The target is the archaeal mannose-1-phosphate guanylyltransferase RfbM: MSLVRRDSEVGREQAAGARKTYIQWLIDRRDGAPNFELRKFTLEPGGEIPAHLHPDIEHEQYVLRGEYTITLDGKPYKVGPGTAIFIPANTVHSYRNDGDEPAEFLCIIPRREKYGVVWVEEERGSR

The starting binder is a nanobody (VHH): QVQLVESGGGLVQPGGSLRLSCAASGFTIGDASMTWVRQAPGKGPEWIATIFDSGRTLYADSTKGRFTISRDNAKNTLYLQMTSLKPEDTALYYCARVKISPDPFSGKNYRGPGTQVTVSS

This is the structural model for those sequences.
């Protein structure tokens, strides 16, 4: 079924394993999407997603608002609005917002019944 | 409880070889997908290799052809055989179990504390 809605209509969840980071599942399997899931992430100031990888999925990301650092296989990139990011499977990636303003990005992943994940750093705030 | 403990690191000259071990407890290693990751001083973590529960293997380009991931299910142990070592292979090496979940952000997986490999003259 076709679907049109504003992101304000989609509930915001704290991203598991992350700090001051929130996810909205804008379009996913619950809407009947067969191949991809579209998510919006918000990194509040000080927000952080620890380093992790997925053996079985890639990510396509697009920065909507603010600036943050994404680290890919140990190499940091400061990114801002209009930046497209491709993260192949098995790429170690992490995110941090060292600024004073929220940052937002879209993230598309392939739909899978189950996902593999390896967290290669401890969660921030769990220590 | 799940626990992973690495061993076999040390000081080795360039061109040398080492075999790292990762002893698993609290789960059956043959039922899991397992990964080696390394972290060099002052750098972020880098994926090295994965062995899937099926036995299929994948390797990072930086170490393909020099490193071999394997396991011994009877000993519940994961291995990384390293050959033709270079100074840039100097890092803390650790193993991790791939967490399987309906949600790509769900929960933590388990990793060991790591074993240091130093490649130097």
């Amino acid at each position: 079924m076709s679907l049109v809605r504003r992101d304000s209509e989609v509930g915001r969840e704290q991203a598991a394993g992350a700090r001051k980071t929130y996810i909205q599942w804008l379009i996913d399997r619950r809407d009947g999407a067969p191949n991809f899931e579209l998510r919006k992430f918000t990194l509040e100031p000080g927000g952080e997603i620890p380093a992790h990888l997925h053996p079985d999925i890639e990510h396509e990301q697009y920065v909507l608002r603010g600036e943050y650092t994404i680290t890919l296989d140990g190499k940091p990139y400061k990114v801002g609005p209009g930046t497209a990011i491709f993260i192949p499977a098995n790429t170690v990636h992490s995110y941090r917002n060292d600024g004073d303003e929220p940052a937002e990005f879209l993230c598309i992943i392939p739909r899978r019944e189950k996902y593999g994940v390896v967290w290669v750093e401890e969660e921030r705030g769990s220590r | 409880q799940v626990q992973l403990v690495e061993s076999g690191g040390g000081l080795v000259q360039p061109g040398g070889s080492l075999r790292l071990s990762c002893a698993a407890s609290g789960f059956t290693i043959g039922d899991a997908s397992m990964t080696w990751v390394r972290q060099a001083p002052g750098k972020g973590p880098e994926w090295i290799a994965t062995i899937f529960d099926s036995g299929r293997t994948l390797y990072a380009d930086s170490t393909k052809g020099r490193f071999t991931i394997s396991r011994d299910n009877a000993k519940n142990t994961l291995y990384l055989q390293m050959t033709s070592l270079k100074p840039e292979d100097t890092a803390l090496y650790y193993c991790a179990r791939v967490k399987i979940s309906p949600d790509p952000f769900s929960g933590k997986n388990y990793r060991g504390p790591g074993t240091q490999v130093t490649v130097s003259s």

The site centers on the target's stretch from Lys114 to Val120, with Phe41, Leu53, Pro55 and Asn90 nearby. The binder's CDR3 loop pairs with that stretch backbone to backbone, while CDR1, CDR2 and framework residues cover the adjoining surface. Numbering is sequential along each chain and follows no antibody scheme.

All structures and binding outcomes here are computed, not measured. Each mutant is built on, and compared with, the best design so far, called the incumbent.

What happens when the binder takes three swaps together: arginine 97 to tryptophan, lysine 99 to alanine and asparagine 109 to isoleucine?

Prediction: The mutant is a poorer predicted binder, so the start remains the incumbent. Originally, Lys99 and Asn109 hydrogen-bond to the target backbone at Val117 and Trp119, and Arg97 grazes the same stretch. The mutant cannot be placed reliably, and no single swap can be blamed.

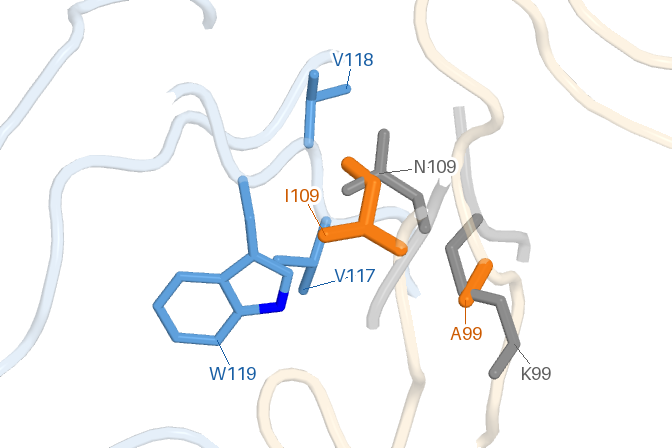
Asparagine 109 to isoleucine and lysine 99 to alanine, with old side chains gray, new ones orange, and target Val117, Val118 and Trp119 blue. These views use one predicted model apiece and draw its polar contacts as dashes; the text goes by what most predictions agree on, which may be fewer bonds.

How does glycine 107 to glutamate fare?

Prediction: The calculation disfavors it. The Gly107 backbone hydrogen-bonds to target Trp119, whereas the mutant has no dependable pose. This part of the loop may need glycine's flexibility or lack room for a charged side chain.

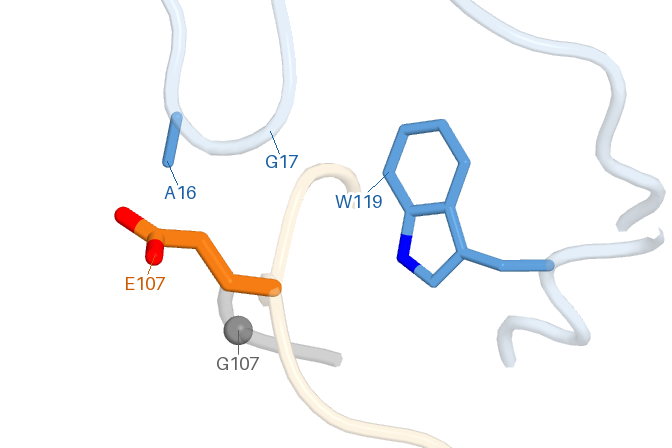
Glycine 107 to glutamate, near target Ala16, Gly17 and Trp119.

What does phenylalanine 105 to leucine do?

Prediction: Modelled binding is about the same, and the incumbent stays. Leucine keeps the ring's contacts with target Phe41 and Trp119 and adds Ala16 and His52, suggesting that this pocket accepts aliphatic as well as aromatic side chains.

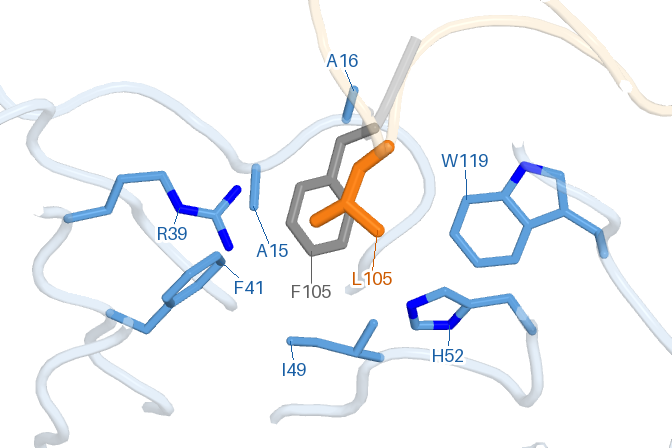
Phenylalanine 105 to leucine, among target Ala16, Phe41, His52 and Trp119.

And valine 98 to leucine?

Prediction: This is a poorer predicted binder. Val98 nestles against target Pro55, Gly116 and Val118, but with leucine no convincing complex emerges. Both residues are hydrophobic, so the likely problem is size or shape in a snug space.

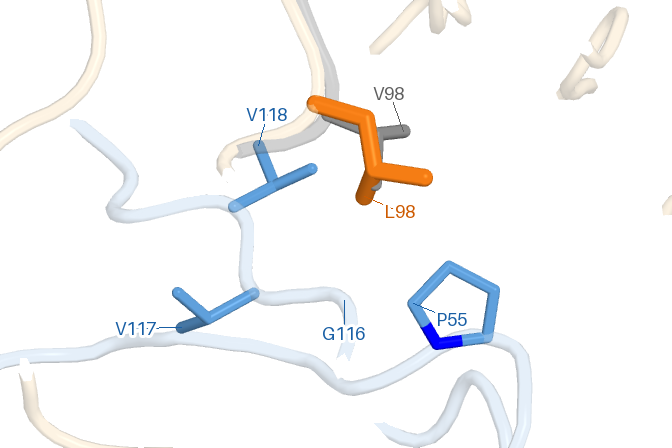
Valine 98 to leucine, beside target Pro55, Gly116 and Val118.

What comes of combining lysine 99 to asparagine, phenylalanine 105 to tyrosine and lysine 108 to histidine?

Prediction: The calculation has no clear preference, so none is kept. Asn99 retains the backbone bond to target Val117 and also rests against it, Tyr105 adds target Ala16 and His52, and position 108 stays peripheral. Binder Asn109 gains a hydrogen bond to target Glu123 but leaves Val118, and binder Gly107 loses its bond. Gains and losses may cancel.

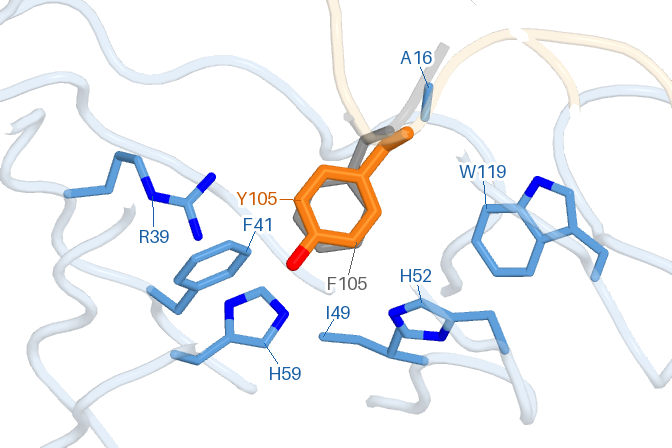
Phenylalanine 105 to tyrosine, among target Ala16, Phe41, His52 and Trp119.

What about lysine 99 to alanine by itself?

Prediction: It is a better predicted binder and becomes the incumbent. The backbone bond to target Val117 persists, while binder Gly107 loses its bond to target Trp119, so contacts do not explain the gain. Perhaps a position that works through its backbone does better without a long, charged side chain. The first mutant's setback probably involved its other swaps.

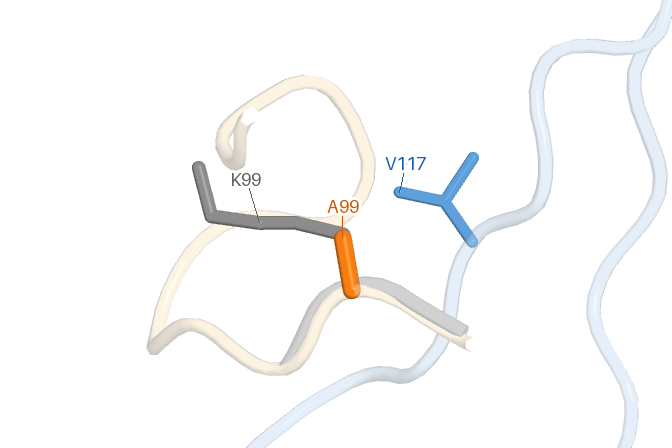
Lysine 99 to alanine, opposite target Val117.

With Ala99 in place, what is the effect of asparagine 109 to arginine?

Prediction: Expected binding hardly changes, and asparagine stays. Arginine still lies against target Trp119 but trades the hydrogen bond to its backbone for a salt bridge with target Glu123. Binder Tyr94 also gains a bond to target Val120. The new interactions seem only to compensate.

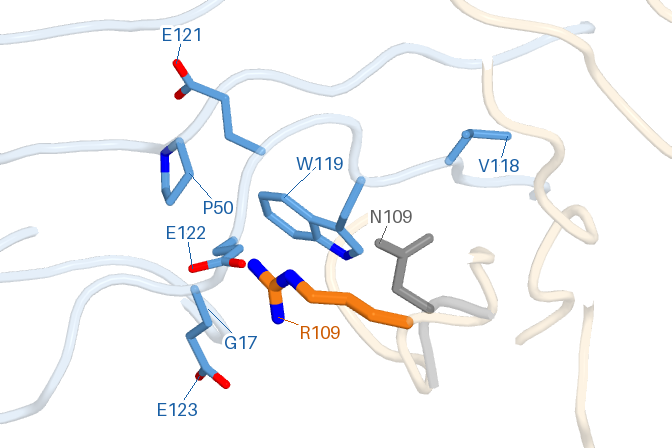
Asparagine 109 to arginine, near target Trp119 and Glu123.

How does phenylalanine 105 to leucine fare on this incumbent?

Prediction: Here it is favored by the calculation and carried forward. Leucine keeps target Ala16, Phe41 and Trp119 and also reaches Ile49 and His52, while binder Gly107 recovers its hydrogen bond. The branched side chain may fit the pocket better in this setting. Since the same swap is neutral alongside Lys99, its value appears to depend on the rest of the loop.

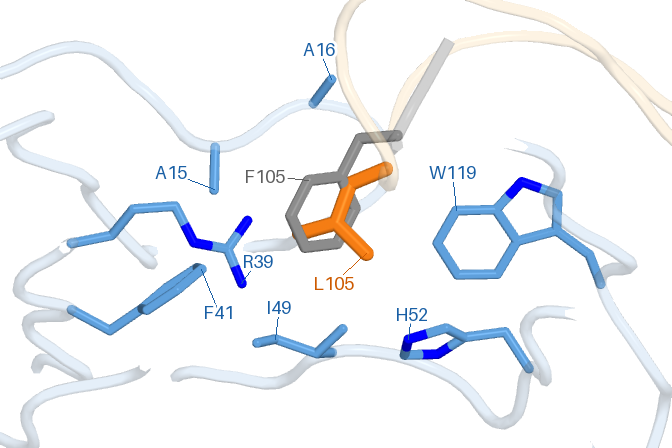
Phenylalanine 105 to leucine, with target Phe41, Ile49, His52 and Trp119.

What follows from asparagine 109 to proline?

Prediction: The result is a far poorer predicted binder. Proline still touches target Trp119 but loses the hydrogen bond to its backbone and the contact with target Val118. It cannot donate a hydrogen bond and, unlike arginine, offers nothing in exchange. Its ring may also strain the loop.

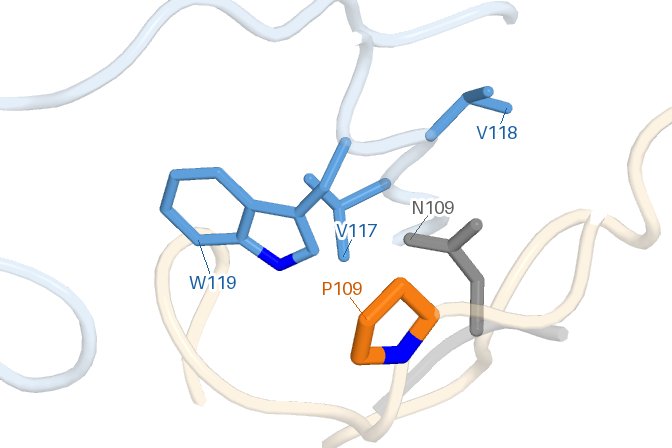
Asparagine 109 to proline, beside target Val118 and Trp119.

Over in CDR2, what does leucine 58 to asparagine do?

Prediction: The calculation favors it, and Asn58 joins the incumbent. Leucine only brushes target Pro55 and Asn90, and asparagine brushes just the latter. The contacts offer no clear reason, though a polar residue may suit this edge of the interface.

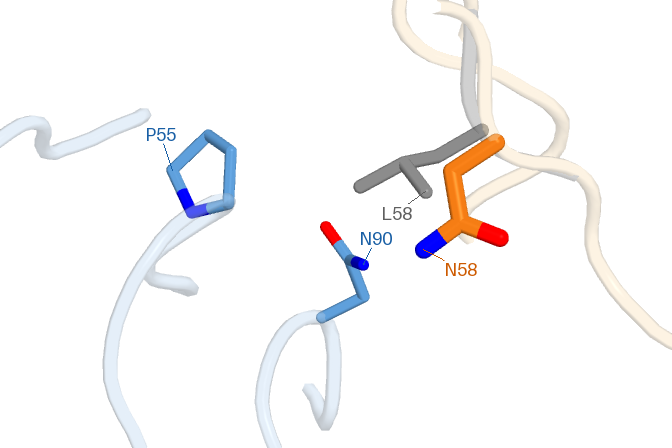
Leucine 58 to asparagine, near target Pro55 and Asn90.

How does the binder respond to serine 101 to isoleucine?

Prediction: It becomes a poorer predicted binder. Isoleucine keeps the backbone bond to target Tyr115 and adds contact with Val117, but the pose shifts. Although binder Asp53 gains a salt bridge to target Lys114, binder Pro104 leaves target Tyr115, and binder Leu105 leaves target Ala16 and Phe41. The extra bulk seems to unseat the loop tip.

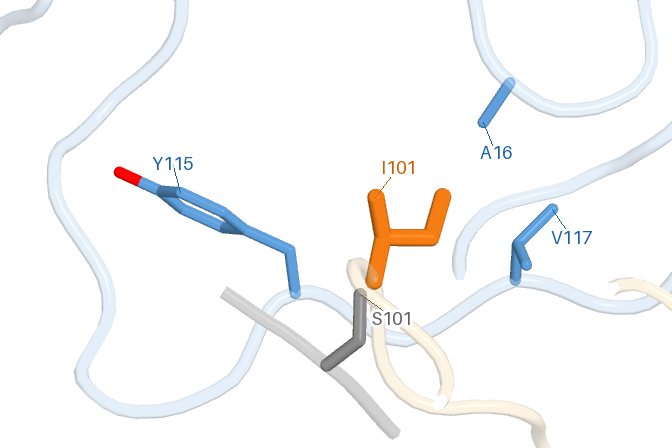
Serine 101 to isoleucine, with target Ala16, Tyr115 and Val117.

What if serine 33 to aspartate, serine 106 to alanine and asparagine 109 to threonine come together?

Prediction: This mutant is a better predicted binder, and all three swaps are kept. Position 33 in CDR1 still lacks a stable contact, and 106 still skims target Ala16 and Val117. Thr109, like asparagine, meets target Val118 and Trp119 and bonds to the latter's backbone. Binder Leu105 loses target Ile49. None of this explains the gain or singles out a swap.

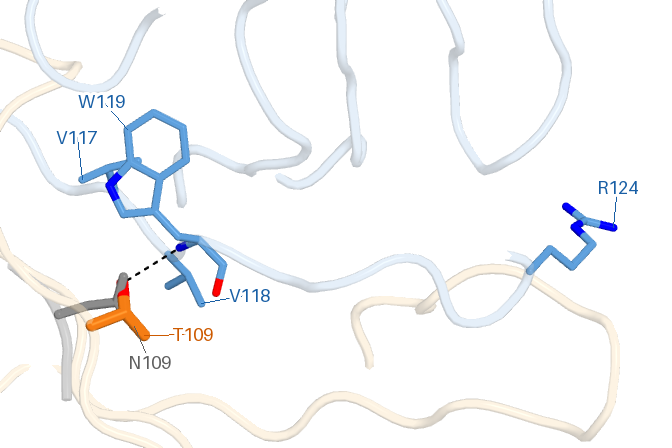
Asparagine 109 to threonine, beside target Val118 and Trp119.

From there, what does alanine 106 to valine bring?

Prediction: The calculation rates the two about equally, so alanine stays. Either side chain only skims target Ala16 and Val117, and the added hydrophobic surface apparently finds little to cover.

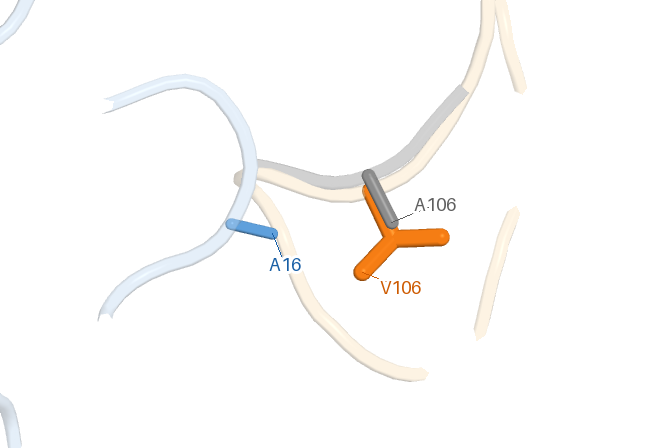
Alanine 106 to valine, next to target Ala16.

What about aspartate 103 to tyrosine, alanine 106 to serine and lysine 108 to proline?

Prediction: The combination is disfavored by the calculation. Tyr103 rests on target Trp25, whereas aspartate hardly reached the target. Position 106 remains marginal, and 108 makes no lasting contact before or after. The contacts leave the decline unexplained. Proline might restrict the loop, but its effect is not isolated.

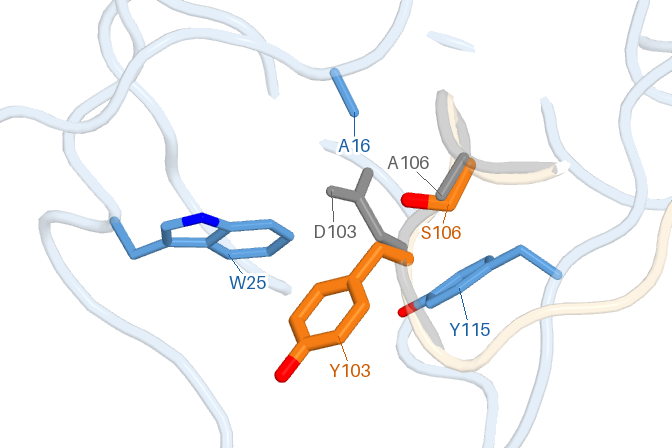
Aspartate 103 to tyrosine and alanine 106 to serine, near target Ala16, Trp25 and Tyr115.

How does alanine 99 to aspartate compare with the incumbent?

Prediction: Aspartate makes a poorer predicted binder. The backbone bond to target Val117 survives, and binder Ile100, Pro104 and Leu105 gain contacts, but binder Val98 and Thr109 lose target Val117 and Val118, respectively. With lysine also trailing alanine, charge of either sign may sit badly beside this hydrophobic strand.

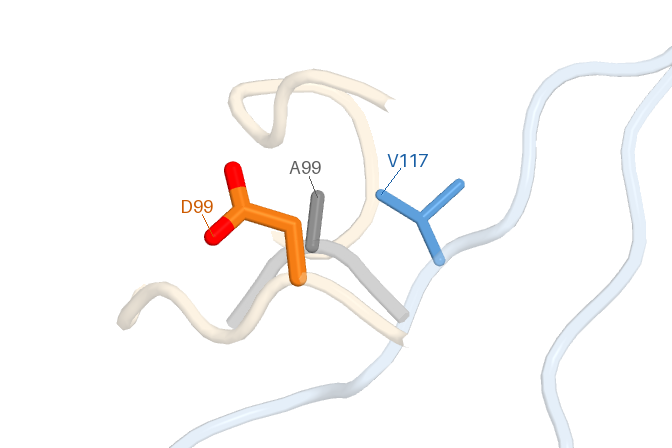
Alanine 99 to aspartate, opposite target Val117.

What results from alanine 99 to isoleucine, serine 101 to tryptophan and proline 104 to isoleucine?

Prediction: The calculation disfavors this mutant. The backbone bonds at 99 and 101 hold, but the pose moves, and position 104 exchanges target Trp25 and Tyr115 for Ala16 and Val117. Binder Asp33 gains a salt bridge to target Lys114, yet binder Thr35 loses target Val118, and binder Leu105 loses target Phe41 and His52. As with Ile101, bulk may displace the loop, though any of these swaps could contribute.

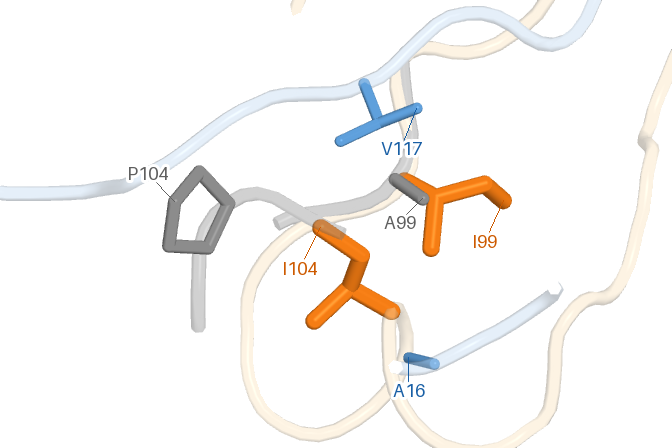
Proline 104 to isoleucine and alanine 99 to isoleucine, near target Ala16 and Val117, with the old binder laid onto the new pose.

What does proline 102 to arginine do?

Prediction: Computed binding is essentially unchanged, and proline stays. Where proline grazes target Glu113 and Tyr115, arginine hydrogen-bonds to the Glu113 backbone, and binder Pro104 picks up target Ile109. However, the new positive charge lies close to target Arg29, and repulsion may offset those gains.

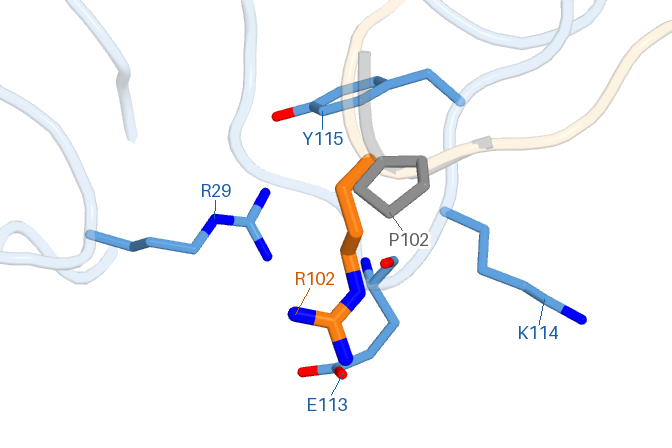
Proline 102 to arginine, near target Arg29, Glu113 and Tyr115.

The best design overall, a far better predicted binder than the start, is: QVQLVESGGGLVQPGGSLRLSCAASGFTIGDADMTWVRQAPGKGPEWIATIFDSGRTNYADSTKGRFTISRDNAKNTLYLQMTSLKPEDTALYYCARVAISPDPLAGKTYRGPGTQVTVSS

It carries serine 33 to aspartate, leucine 58 to asparagine, lysine 99 to alanine, phenylalanine 105 to leucine, serine 106 to alanine and asparagine 109 to threonine.

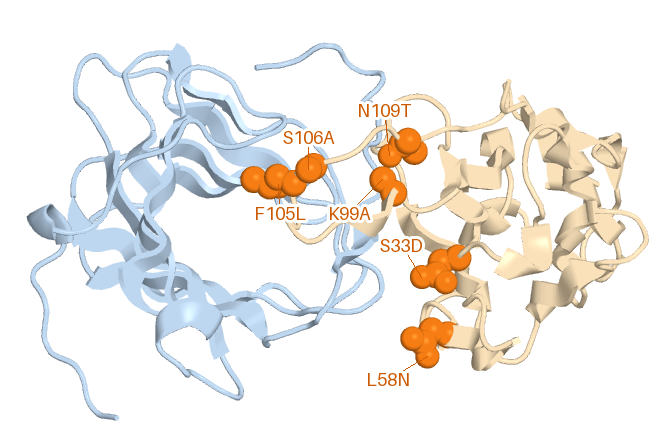
The whole final complex, with the target pale blue, the binder pale orange and side chains that differ from the start as orange spheres.

For this target, the predictions favor a CDR3 whose backbone at 99 and 101 pairs with target Val117 and Tyr115, with small, uncharged side chains at both positions. Around that pairing they favor a compact valine at 98, proline at 104 against target Trp25 and Tyr115, leucine at 105 in the pocket lined by target Phe41, His52 and Trp119, and glycine at 107. Position 109 suits a hydrogen-bond donor such as threonine, which reaches the backbone of target Trp119, and peripheral position 58 does better with asparagine than leucine. Binder Thr35, Gln39, Pro45, Trp47, Phe52 and Ile100 complete the modelled interface, though no mutant tests them.

The predictions disfavor charge at 99, leucine at 98, bulk at 101, glutamate at 107 and especially proline at 109. Extra contacts alone are a poor guide: none of the mutants that add a salt bridge improves predicted binding, and those that pull Leu105 away from target Phe41 fall behind.